Scientist: How does a minibinder cover exposed hydrophobic side chains while satisfying the charges around them? That is the problem on this NusG-like N-terminal domain-containing protein from Lachnospira.

Target: MWYIAHTTAGRELNAVDKCRKAIPEDIAARVFSPIWQHAKKYEGTWHLDDDILFAGYIFIESDSDSKTLEKLLWRIPNVVSPVRIGGDFNALNKEEEQYLRQLMDEYNYIAMSYGYIVDDQLMIYKGPLSGRSDMVKKIDRHKRIADIEVYLWHQPKRVRVGLEIIDKITSQEYAKIKLQ

Starting binder: MTPADRDQAIRLLVLAVRNYRREFREENGGAPFTLDNVRAFFAEYPGAYAQFGPDAEAALREIAGRL

Structure prediction before any mutation:
Amino acid sequence: MWYIAHTTAGRELNAVDKCRKAIPEDIAARVFSPIWQHAKKYEGTWHLDDDILFAGYIFIESDSDSKTLEKLLWRIPNVVSPVRIGGDFNALNKEEEQYLRQLMDEYNYIAMSYGYIVDDQLMIYKGPLSGRSDMVKKIDRHKRIADIEVYLWHQPKRVRVGLEIIDKITSQEYAKIKLQ
Amino acid sequence: MTPADRDQAIRLLVLAVRNYRREFREENGGAPFTLDNVRAFFAEYPGAYAQFGPDAEAALREIAGRL
Repeated sequence: MWYIAHTTAGRELNAVDKCRKAIPEDIAARVFSPIWQHAKKYEGTWHLDDDILFAGYIFIESDSDSKTLEKLLWRIPNVVSPVRIGGDFNALNKEEEQYLRQLMDEYNYIAMSYGYIVDDQLMIYKGPLSGRSDMVKKIDRHKRIADIEVYLWHQPKRVRVGLEIIDKITSQEYAKIKLQ
Repeated sequence: MTPADRDQAIRLLVLAVRNYRREFREENGGAPFTLDNVRAFFAEYPGAYAQFGPDAEAALREIAGRL
């Protein structure tokens, strides 16, 4: 189960470290803040870079009850605070957790995806969006970014992920690429 | 430490040091951020340095080069 805690934006990795020290390993197996890969252009050249996916938030992977985990977080109230919905500290529901997890590697990292536009349809051949092009809500080809929509406790959140469209081509052209 | 674990550790530390650099510049009127400042970060967080073992100096310089 994934619980979420709030921290100061820019201090997510410090908060992860503090939580890992404050929470026994048998109560929280993992504490993390998801990271995404994106392309950045400067001085005429594209570079890959990394950034925090959810600024000001960390994730706590635990099978423990919320009250036990919350008491441990109260030991470091100047670092993190539990994210509450309707006054309750609850884990994400299973579907919301799975939707995010499918995009991530074992380090909770979302790598760059790569695709073509083939006869006006998005075809992603590499990266976490491969086979999941229906998750994409918007593409900014100039920035090499795609917007996806995720849900956290039924609240929609727009999330940026890296996507490079190699070219716009015909189905015939795409068939030739696949044969190579 | 596997190459994948090393890459992840470097990734996390680049982000952490970038935040430290931002705070340093805000507190010091935009003063230059140098390798000595990167070393000061790791002096405050010695476990972050020690995790690389014999590779620690190379990792530190790689992080500094990616800021």

Colleague: Nothing here is measured: the structures and all effects on binding are a model's predictions.

Scientist: In the binder's first helix, Gln8 touches target Tyr107, Leu15 meets target Leu13, Ile35 and Asp51, and Asn19 hydrogen-bonds to the target's Gly10 backbone. Do Q8R, L15I and N19R sacrifice binding strength?

Colleague: No, predicted strength is preserved, in a different pose. Arg8 and Arg19 pair with target Asp51 and Asp105, perhaps offsetting lost contacts, while Ile15 retains Leu13 and Ile35. Only improvements carry forward, so the parent sequence stays.

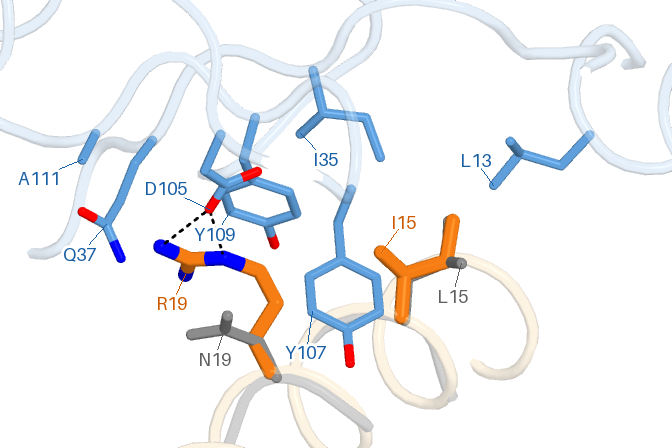
L15I and N19R near target Ile35 and Asp105, with the old binder laid onto the new pose, old side chains gray, new ones orange and target residues blue. Each close-up shows one of several predicted models, with close polar atoms joined by dashes; the text goes by what most predictions agree on, which may be fewer bonds.

Scientist: Binder Leu13, in helix 1, has no steady target contact. Would L13F disrupt binding?

Colleague: No, modelled binding looks undisturbed. Phe13 and binder Ala16 now reach the target's Leu13, but without clear benefit, so the substitution is dropped.

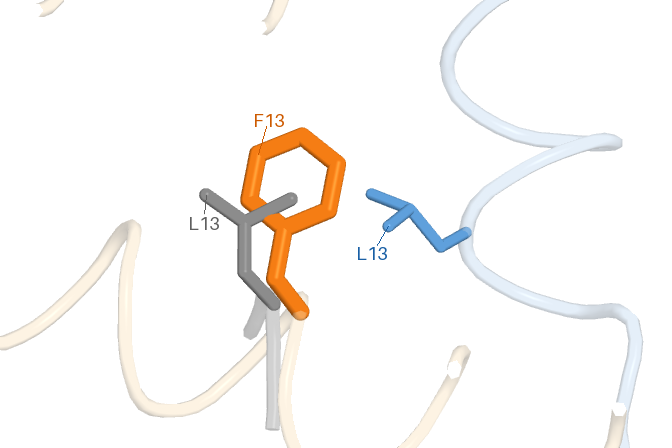
L13F beside target Leu13.

Scientist: Binder Glu23, in helix 1, forms a salt bridge with target Arg11, while binder Tyr45, in a loop, lacks a steady partner. Does the E23A, Y45F variant bind less or more avidly than the parent sequence?

Colleague: Far less avidly, by prediction, and it cannot be placed reliably. Losing the salt bridge or the tyrosine hydroxyl could be responsible.

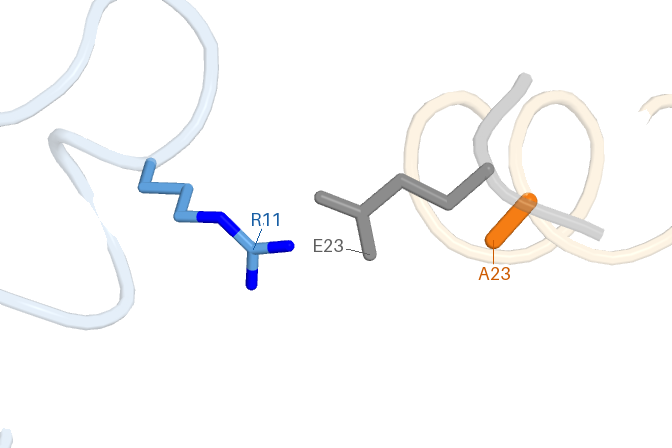
E23A beside target Arg11.

Scientist: Binder Asp5, early in helix 1, hydrogen-bonds to target Tyr107. Assume D5W is introduced. Is binding predicted to drop?

Colleague: Yes, it is predicted to drop sharply, with no dependable pose. The bulky indole may not fit where a small polar group does.

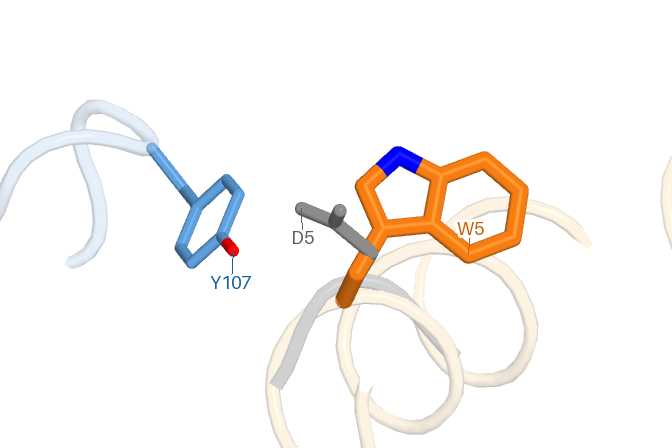
D5W near target Tyr107, laid onto the earlier pose.

Scientist: Binder Asp5 and Gln8 both contact target Tyr107, while binder Leu13 has no lasting partner. Do D5E, Q8Y and L13F leave binding intact?

Colleague: Yes, and predicted binding improves, making this the parent sequence. The pose shifts: Tyr8 lies against target Ile35 and Tyr107 and hydrogen-bonds to the Ser33 backbone, Glu5 touches Tyr107, and Phe13 meets target Leu13. Tyrosine's ring and hydroxyl plausibly suit this mixed patch. L13F alone is neutral, but no single substitution can claim the gain.

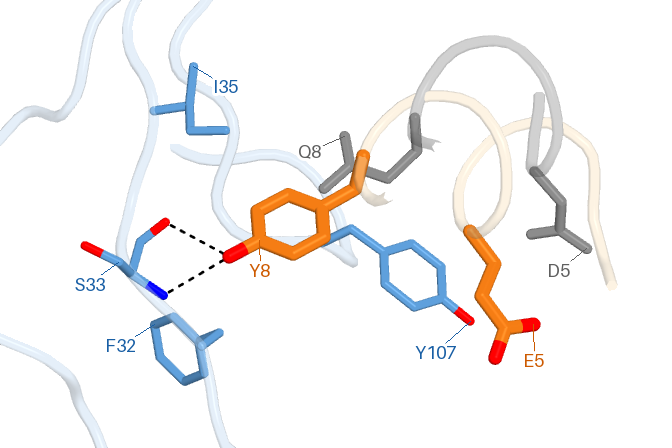
Q8Y and D5E near target Phe32, Ser33, Ile35 and Tyr107.

Scientist: Binder Gly47, in helix 3, grazes target Asp17. Does G47S sacrifice binding strength?

Colleague: No, computed strength improves, and Ser47 is kept. It only brushes target Asp17 and Lys21, but binder Tyr45 gains a hydrogen bond to target Asn14. Replacing flexible glycine may steady the neighbouring loop.

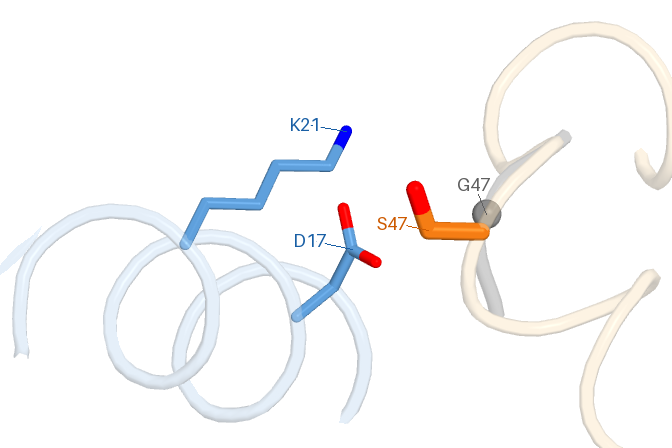
G47S near target Asp17 and Lys21.

Scientist: Binder Phe41, in helix 2, rests against target Leu13. Would F41W disrupt binding?

Colleague: Yes, predicted binding is severely disrupted, and the placement becomes uncertain. The larger ring may crowd the interface or the binder's own core.

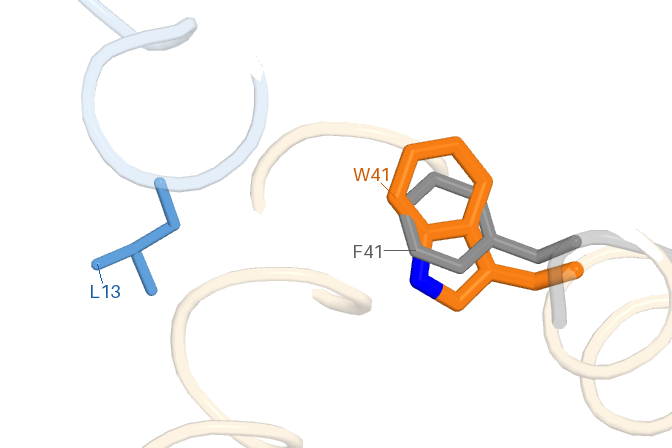
F41W beside target Leu13.

Scientist: Binder Ala16, in helix 1, touches target Leu13, while binder Ile63, in helix 4, makes no steady contact. Does the A16S, I63V variant bind less or more avidly?

Colleague: More avidly, the model predicts, so both join the parent sequence. Ser16 still touches Leu13 and Val63 gains no partner, so the contacts leave the gain unexplained.

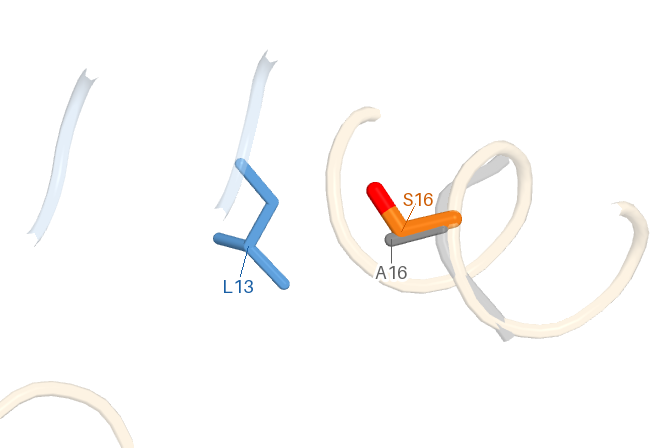
A16S beside target Leu13.

Scientist: Binder Glu5 hydrogen-bonds to target Tyr107, and Tyr8 to the target's Ser33 backbone. Binder Tyr45 now lies across target Leu13, Asn14 and Asp17. Assume a round of E5D, Y8P and Y45E. Is binding predicted to drop?

Colleague: Yes, a steep drop is predicted, with no trustworthy pose. Proline may distort helix 1, and Glu45 swaps an aromatic ring for a negative charge near target Asp17. Asp5, tolerated at the start, seems a less likely cause.

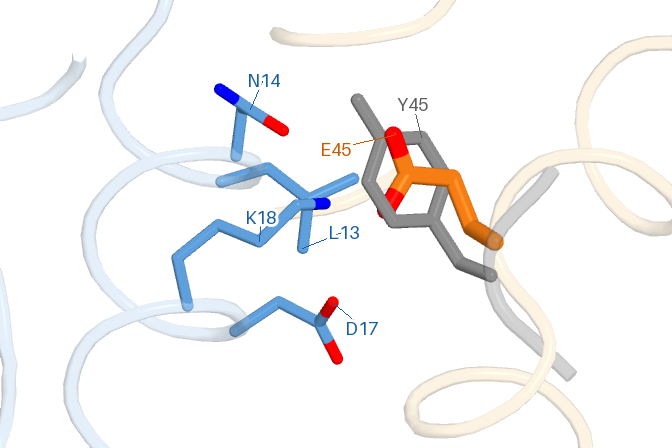
Y45E near target Leu13, Asn14 and Asp17, laid onto the earlier pose.

Scientist: In helix 1, binder Arg11 pairs with target Asp50, and Leu15 sits against target Ile35 and Asp50 through Ile52. Binder Gln51, in helix 3, skims target Arg20. Do R11K, L15P and Q51D leave binding intact?

Colleague: No, predicted binding is greatly impaired, and no convincing complex emerges. A mid-helix proline probably spoils both backbone and packing, though the other substitutions may contribute.

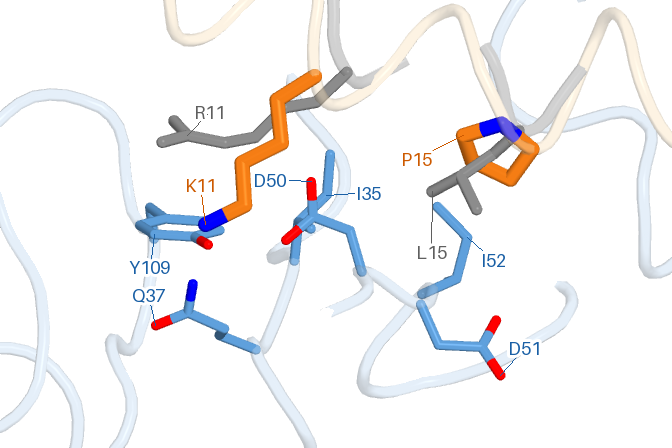
L15P and R11K near target Ile35, Asp50 and Ile52, laid onto the earlier pose.

Scientist: Early in helix 1, binder Ala4 touches target Glu106 and Tyr107, and Glu5 hydrogen-bonds to that tyrosine. Binder Ala48, in helix 3, just reaches target Asp17. Do A4L, E5S and A48L sacrifice binding strength?

Colleague: No, predicted strength is preserved, and the parent sequence stays. Leu4 meets target Arg20, Leu48 covers target Leu13 and Asp17, and Ser5 touches Tyr107 without the hydrogen bond. Gains and losses may cancel.

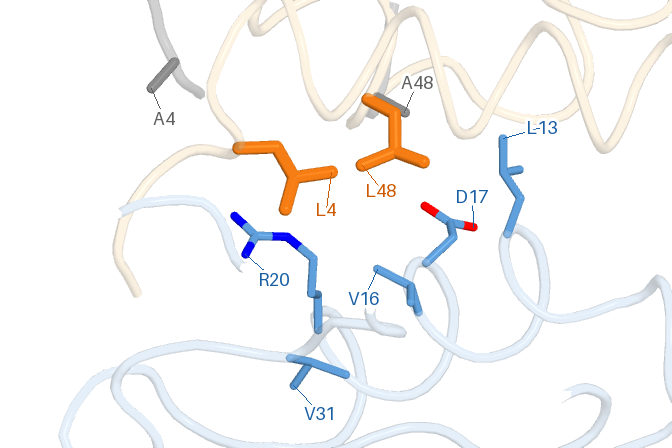
A4L and A48L near target Leu13, Asp17 and Arg20, with the old binder laid onto the new pose.

Scientist: Binder Ala31 sits in a loop with no steady target contact. Would A31R disrupt binding?

Colleague: No, computed binding looks undisturbed. Arg31 finds no partner either, probably being too distant, and is not kept.

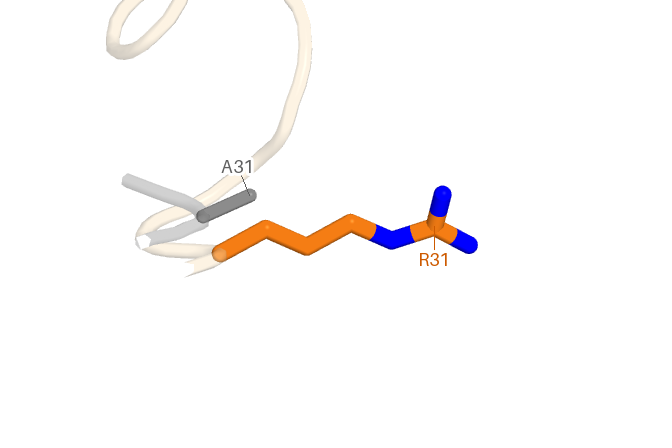
A31R, with no target residue close enough to draw.

Scientist: Binder Glu5 hydrogen-bonds to target Tyr107, while Asp7 and Glu27, on the same binder helix, lack target partners. Does the E5Q, D7A, E27A variant bind less or more avidly?

Colleague: More avidly in the prediction, and it becomes the parent sequence. Gln5 touches Tyr107 without the hydrogen bond, neither alanine engages the target, and Tyr8 adds packing against target Ser33. Shedding negative charge may ease repulsion from the site's acidic residues, but the effects cannot be separated.

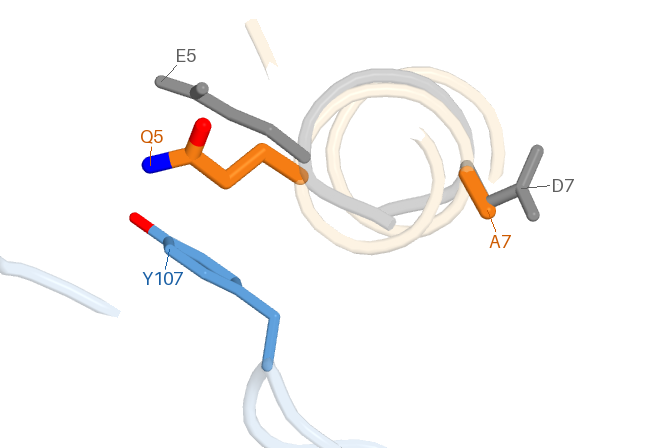
E5Q and D7A with target Tyr107.

Scientist: Binder Arg11 pairs with target Asp50 and leans on Ile35 and Tyr109, while binder Ala48 grazes target Asp17. Assume R11K and A48G are introduced. Is binding predicted to drop?

Colleague: Yes, it is predicted to drop heavily. Lys11 keeps those neighbours but loses the salt bridge, and binder Tyr8 loses packing against target Phe32 and Ser33. Lysine may lack arginine's reach, while Gly48, still grazing Asp17, may loosen helix 3.

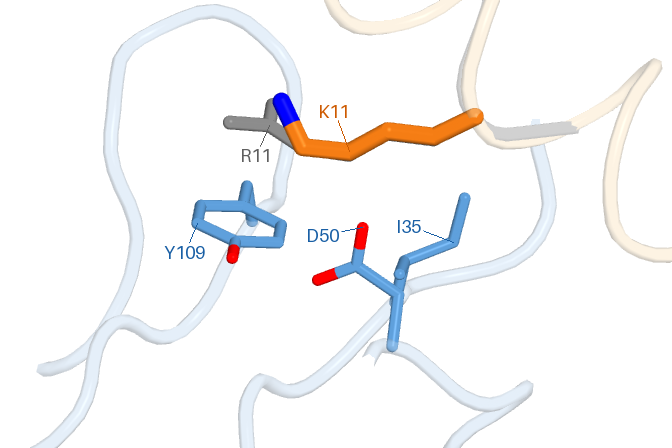
R11K near target Ile35, Asp50 and Tyr109.

Scientist: Binder Phe13 and Ser16, in helix 1, both contact target Leu13. Do F13V and S16I leave binding intact?

Colleague: No, modelled binding is badly impaired, with no reliable pose. Valine may leave a gap, isoleucine may crowd a tight spot, or both.

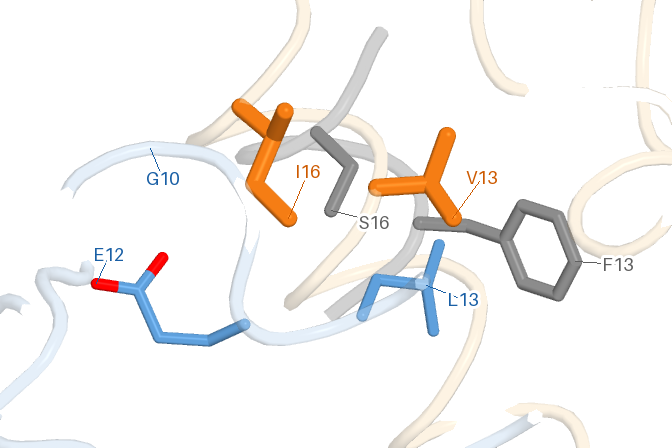
S16I and F13V near target Gly10, Glu12 and Leu13.

Scientist: Which design comes out best?

Colleague: The one from round thirteen, predicted to bind far better than the start, with a confidently modelled interface. It carries D5Q, D7A, Q8Y, L13F, A16S, E27A, G47S and I63V.

Final binder: MTPAQRAYAIRLFVLSVRNYRREFREANGGAPFTLDNVRAFFAEYPSAYAQFGPDAEAALREVAGRL

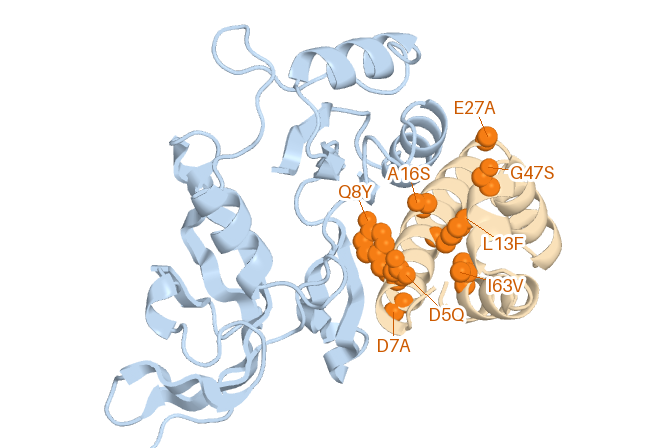
The final complex, with the target pale blue, the binder pale orange and substituted side chains as orange spheres.

Scientist: What does this target want from a binder?

Colleague: The predictions favor an unbroken first helix with a hydrophobic face: Tyr8 against target Phe32, Ile35 and Tyr107 and hydrogen-bonded to the Ser33 backbone, Leu15 against target Ile35 and Ile52, and Leu12, Phe13 and a small residue at 16 around target Leu13.

Around that face, they favor complementary charges: binder Arg11 and Arg66 for target Asp50, Arg18 for target Asp49, and Glu23 for target Arg11. Binder Asn19 and Tyr45 add hydrogen bonds to target Gly10 and Asn14, a modest polar side chain suits binder position 5, and serine beats glycine at 47.

They disfavor tryptophan at binder positions 5 and 41. Less certainly, because these substitutions come in groups, they argue against proline in helix 1, lysine at 11, glycine at 48, valine at 13 with isoleucine at 16, and giving up Glu23 or Tyr45.